# Reading substitutions in a minibinder against carbonic anhydrase

An arginine projects from a helix of carbonic anhydrase, the target here, one turn from an exposed isoleucine and two turns from a pair of acidic side chains. A 72-residue helical minibinder is modelled against this surface.

Target sequence: MVSGKFGTVINCIDGRTQLPVSNWIKENYSVDYVDTITEPGPDKVFLEANIEKIEQIKSKILISIKAHNSTLIVIAGHHDCAANPISKDEHLIQIRTSISLIKSWNLPVKVMGLWVNDQWKVQLVDE

Starting binder: SQLEQLTKRLKRLVERAEEKGMTPKMLITIIEQLNLLKAMREAARRGGESSPEFQKLKKTFEALDDKLEGMI

All structures, and every gain, loss or lack of change described here, are computed rather than measured. Each round tests a binder substitution against the reference, meaning the best design so far.

## Round 1: Glu15 to Asp

Problem: Glu15, on the binder's first helix, grazes target Arg96. What does a shorter acid do?

Solution: The substitution is predicted to be neutral, and the reference stays. Asp15 forms a salt bridge with Arg96, but binder Val14 loses its contact there, and binder Lys11 leaves target Asp89 and sits near the like-charged Arg96. These changes may cancel.

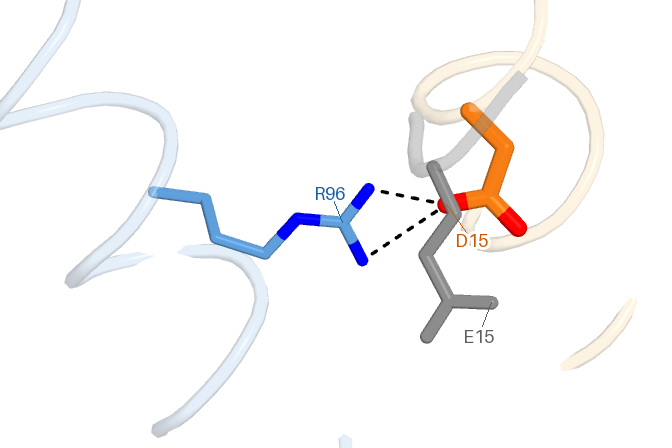
Glu15 to Asp beside target Arg96, with the old side chain gray, the new one orange and the target blue. In every panel, a dashed line is a polar contact in that particular model; some don't hold up in repeat predictions, and the text doesn't count them.

## Round 2: Leu34 to Gln

Problem: Leu34, on the second helix, rests against target Ile93 and Gln94. How does a polar side chain fare?

Solution: Gln is predicted to destabilize the complex severely, so Leu stays. No reliable binding arrangement emerges, possibly because an amide is costly to bury against Ile93.

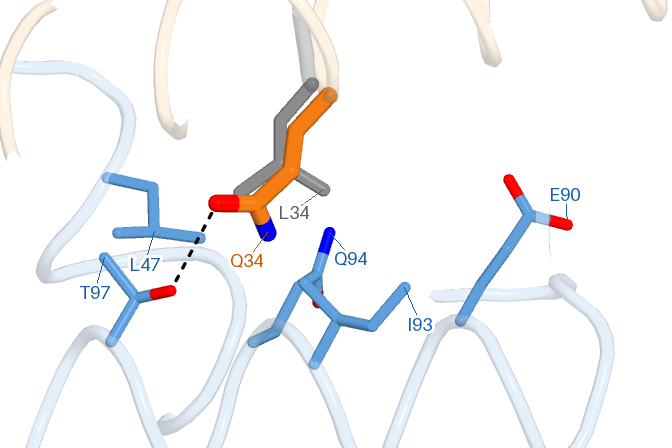
Leu34 to Gln, with target Glu90, Ile93, Gln94 and Thr97.

## Round 3: Leu10 to Trp

Problem: Leu10 meets target Ile93 from the first helix. What follows from enlarging it?

Solution: The modelled interaction gets much weaker, and Leu is retained. The variant cannot be placed with confidence; the indole ring may be too bulky for this space.

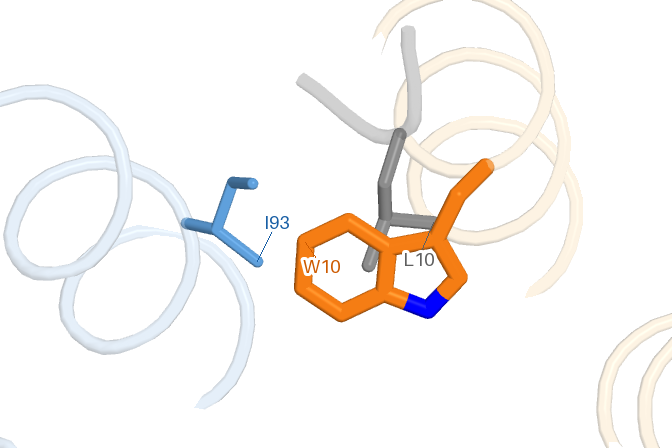
Leu10 to Trp beside target Ile93.

## Round 4: Ile31 to Tyr

Problem: Ile31, on the second helix, lies against target Leu47. What does an aromatic ring change?

Solution: Tyr is predicted to be tolerated, without displacing the reference. It keeps the Leu47 contact, and both it and binder Leu27 reach target Thr97. There seems to be room here, though filling it brings no clear benefit.

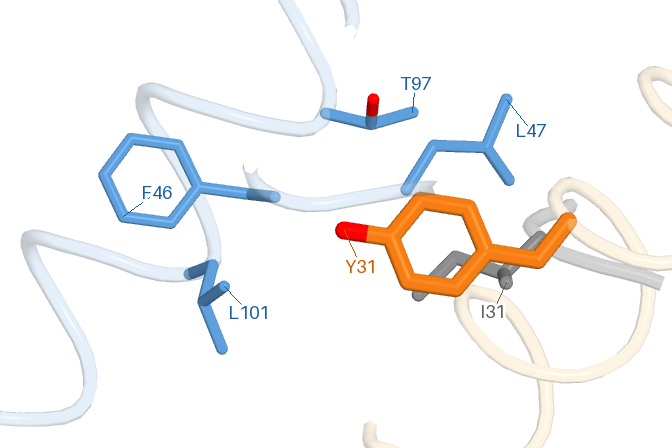
Ile31 to Tyr among target Phe46, Leu47, Thr97 and Leu101.

## Round 5: Lys8 to Asn

Problem: Lys8, on the first helix, only brushes target Asp89. What happens with a short, neutral amide?

Solution: The change is predicted to be highly damaging and is dropped. No dependable pose results, which so light a contact does not explain. Lost charge attraction or asparagine's low helix propensity could contribute.

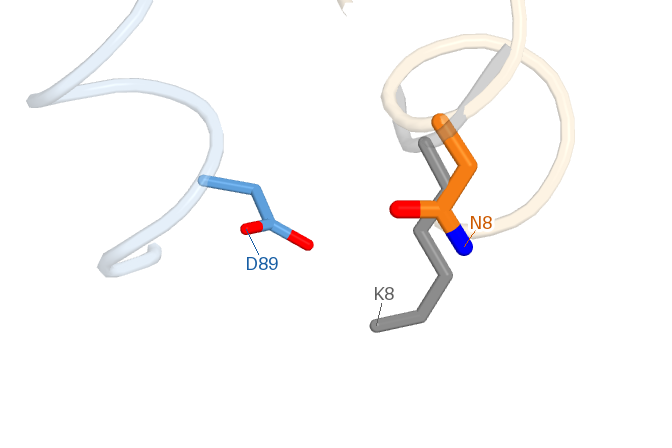
Lys8 to Asn near target Asp89.

## Round 6: Leu3 to His

Problem: Leu3, early in the first helix, has no consistent target contact. How does histidine compare?

Solution: His3 is predicted to stabilize the complex and joins the reference. It lightly touches target Glu90. A polar ring may suit this acidic edge better than leucine, although the contact is thin evidence.

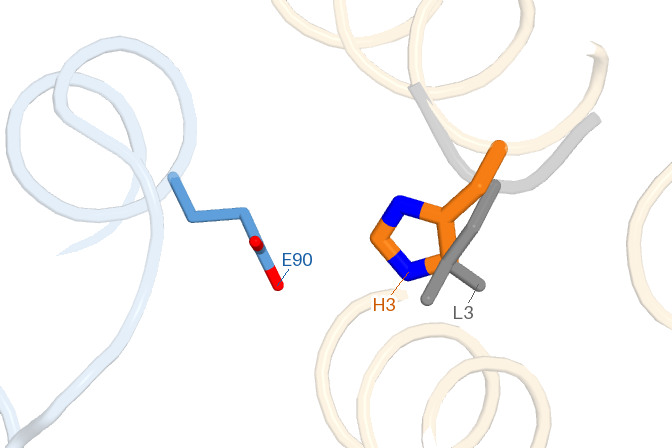
Leu3 to His near target Glu90.

## Round 7: Leu10 to Pro

Problem: What does proline do in the first helix, opposite target Ile93?

Solution: This variant is predicted to bind far more weakly, so Leu10 remains. Its placement is uncertain. Proline lacks the backbone NH needed for helical hydrogen bonding and probably distorts the helix while removing leucine's packing.

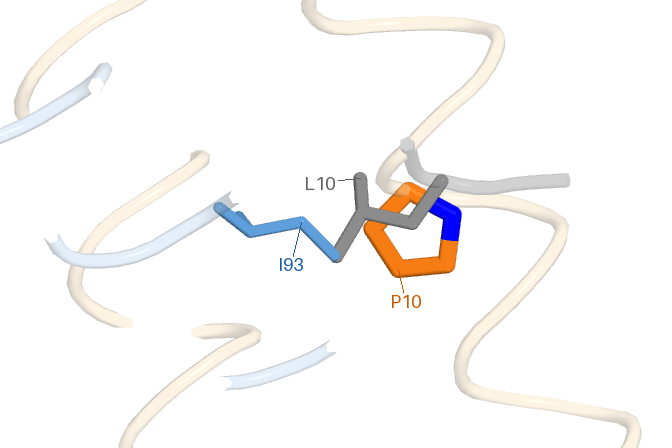
Leu10 to Pro opposite target Ile93.

## Round 8: Glu18 to Ser

Problem: Glu18, on the first helix, lies along target Arg96 and forms a salt bridge with it. What is the effect of a small hydroxyl side chain?

Solution: The modelled interaction gets much stronger, and Ser18 is carried forward. Serine only skims target Arg96 and Asp126. Binder Glu15 also loses a salt bridge it had with Arg96, while binder Lys11 gains packing against target Leu92. Removing an acid near Asp126 may relieve repulsion that outweighed the bridges.

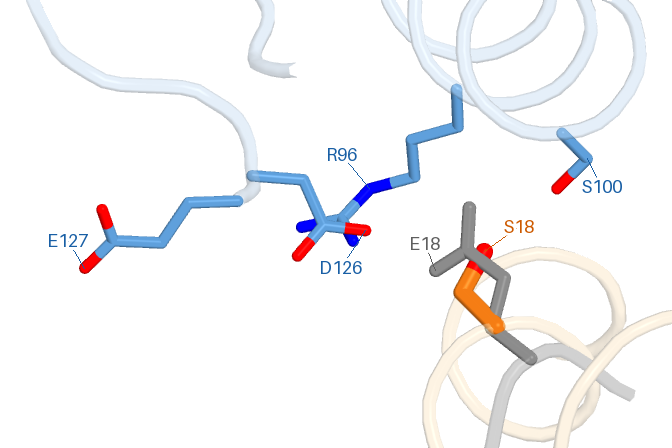
Glu18 to Ser, with target Arg96, Ser100, Asp126 and Glu127.

## Round 9: Leu10 to Ile

Problem: How does leucine's isomer behave against target Ile93?

Solution: Ile is predicted to destabilize the complex and is not kept. Packing against Ile93 dwindles to a glancing touch, suggesting that shape matters here as well as hydrophobicity.

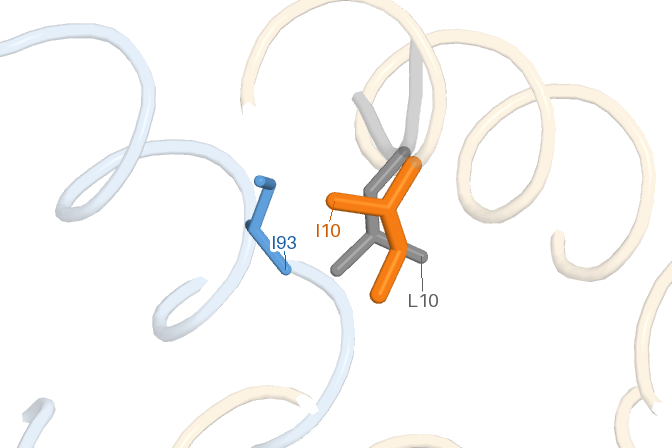
Leu10 to Ile beside target Ile93.

## Round 10: Lys11 to Tyr

Problem: Lys11, on the first helix, pairs with target Asp89 and lies across Leu92 and Ile93. What happens with tyrosine?

Solution: Binding is predicted to weaken, so Lys11 stays. Tyr keeps the hydrophobic contacts but loses Asp89, and the returning bridge between binder Glu15 and target Arg96 apparently does not compensate. Lysine offers both a nonpolar stem and a charged tip.

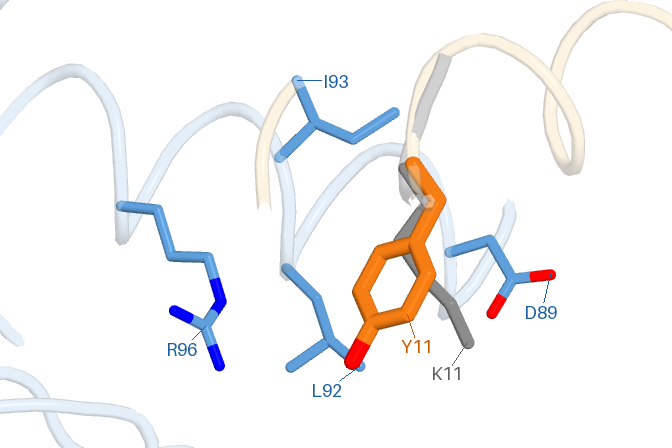
Lys11 to Tyr among target Asp89, Leu92, Ile93 and Arg96.

## Round 11: Arg41 to Val

Problem: Arg41, on the second helix, forms a salt bridge with target Glu90. How does a small hydrophobic residue compare?

Solution: Val is predicted to be very damaging, and Arg is retained. Short and uncharged, valine makes no lasting target contact, so the lost bridge is a likely cause.

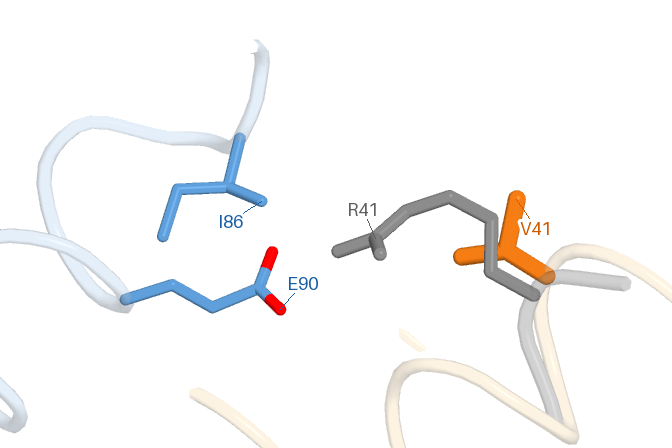
Arg41 to Val, with target Ile86 and Glu90.

## Round 12: Arg41 to Ile

Problem: What does the somewhat larger isoleucine do at the same position?

Solution: The modelled interaction again gets far weaker, leaving the reference unchanged. The bridge to target Glu90 disappears, and the extra carbon finds no steady contact to replace it.

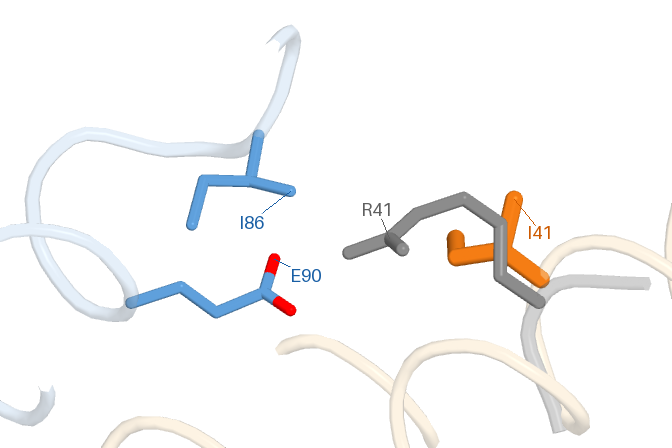
Arg41 to Ile, with target Ile86 and Glu90.

## Round 13: Ile31 to His

Problem: How does a polar ring fare against target Leu47?

Solution: The variant is predicted to bind more weakly, so Ile31 stays. His still contacts Leu47 and adds a hydrogen bond to its backbone. Since Tyr was tolerated, the cost of stripping water from histidine is a likelier explanation than size.

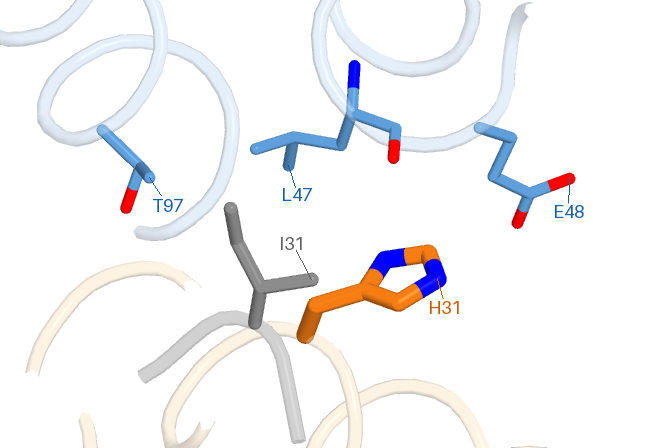
Ile31 to His near target Leu47, Glu48 and Thr97.

## Round 14: Thr7 to Val

Problem: Thr7, on the first helix, sits against target Asp89 and Glu90. What if its hydroxyl becomes a methyl?

Solution: The modelled interaction is essentially unchanged, and the reference keeps Thr. Val makes the same contacts, although binder Lys11 slips off target Leu92. The hydroxyl appears dispensable.

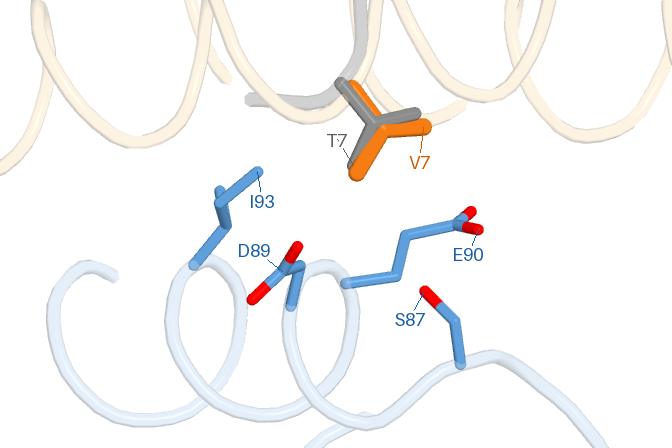
Thr7 to Val among target Ser87, Asp89, Glu90 and Ile93.

## Round 15: Leu10 to Trp

Problem: With His3 and Ser18 now in the binder, what does tryptophan do opposite target Ile93?

Solution: It is still predicted to destabilize the complex greatly, and Leu stays. Once more no trustworthy pose emerges, consistent with local crowding that the other substitutions do not relieve.

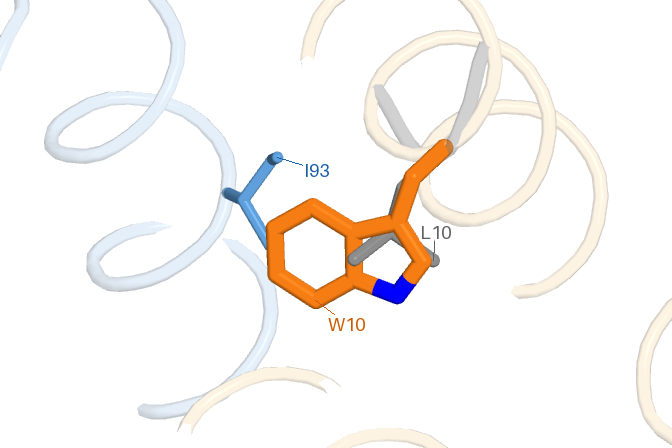
Leu10 to Trp, overlaid on the earlier design's pose beside target Ile93.

## Round 16: Ser18 to Asp

Problem: Ser18 lies near target Arg96 and Asp126. What does a short acid do there?

Solution: Asp is predicted to be damaging, so Ser18 remains. A salt bridge to Arg96 forms, but binder Lys11 loses target Leu92. This echoes Glu18 and suggests that an acid here costs more than its bridge returns.

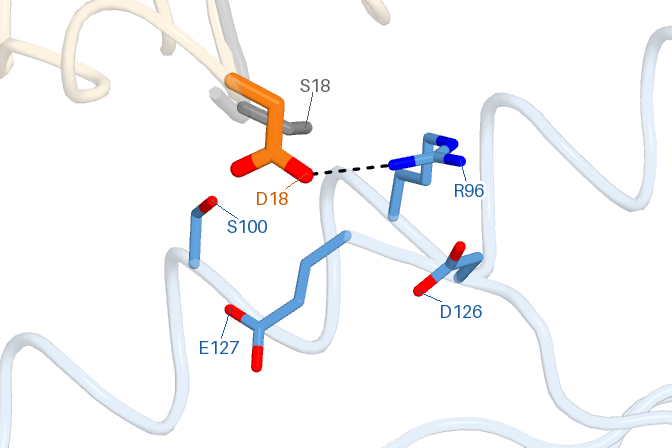
Ser18 to Asp, with target Arg96, Ser100, Asp126 and Glu127.

## Round 17: Leu27 to Val

Problem: Leu27, on the second helix, now sits lightly against target Thr97, Ser100 and Leu101. What follows from shortening it?

Solution: Val27 is predicted to be advantageous and enters the reference. It packs against Leu101, while Met22 in the binder's loop gains contact with target Arg96. The smaller side chain may let this region settle more snugly.

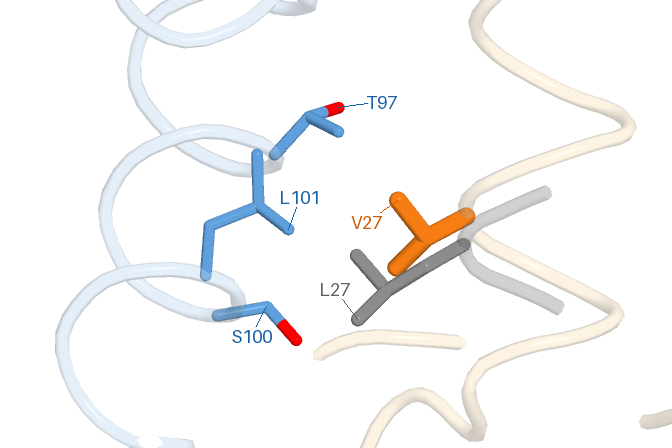
Leu27 to Val beside target Thr97, Ser100 and Leu101.

## Round 18: Arg41 to Leu

Problem: How does leucine compare with arginine opposite target Glu90?

Solution: The modelled interaction gets weaker, and Arg41 stays. Leu loses the bridge and makes no steady contact. The penalty is smaller than for Val or Ile, perhaps because leucine suits helices better, though the reference has also changed.

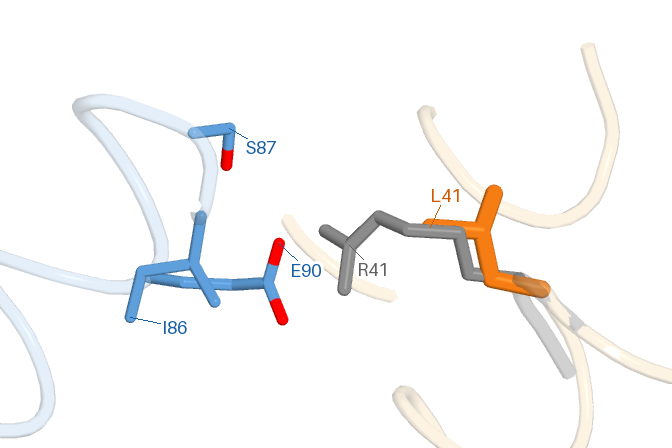
Arg41 to Leu, with target Ile86, Ser87 and Glu90.

## What this target wants from a binder

The best design combines Leu3 to His, Glu18 to Ser and Leu27 to Val. It is predicted to bind much more tightly than the start, with a confidently modelled interface.

Final binder: SQHEQLTKRLKRLVERASEKGMTPKMVITIIEQLNLLKAMREAARRGGESSPEFQKLKKTFEALDDKLEGMI

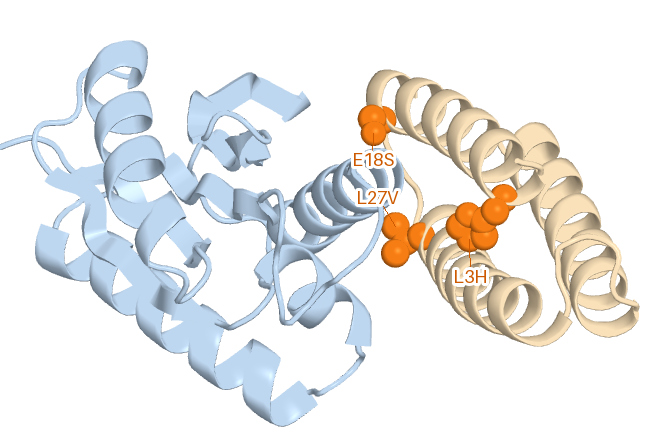
The final complex, with the target pale blue, the binder pale orange and side chains that differ from the start as orange spheres.

The predictions favor a hydrophobic center, with binder Leu10 and Leu34 against target Ile93. Long, positive side chains flank it: binder Lys11 pairs with target Asp89, and binder Arg41 with target Glu90. Elsewhere on the binder, they favor compact Val27 against target Leu101, Ile or Tyr at 31 against target Leu47, small neutral Ser18, His3 and Lys8. Position 7 accepts Thr or Val, and position 15 either acid.

They argue against Trp, Pro or Ile at 10, Gln at 34, His at 31, an acid at 18, and removing the positive charges at 8, 11 or 41. An added salt bridge or hydrogen bond does not by itself strengthen predicted binding, so each should be weighed against what changes around it.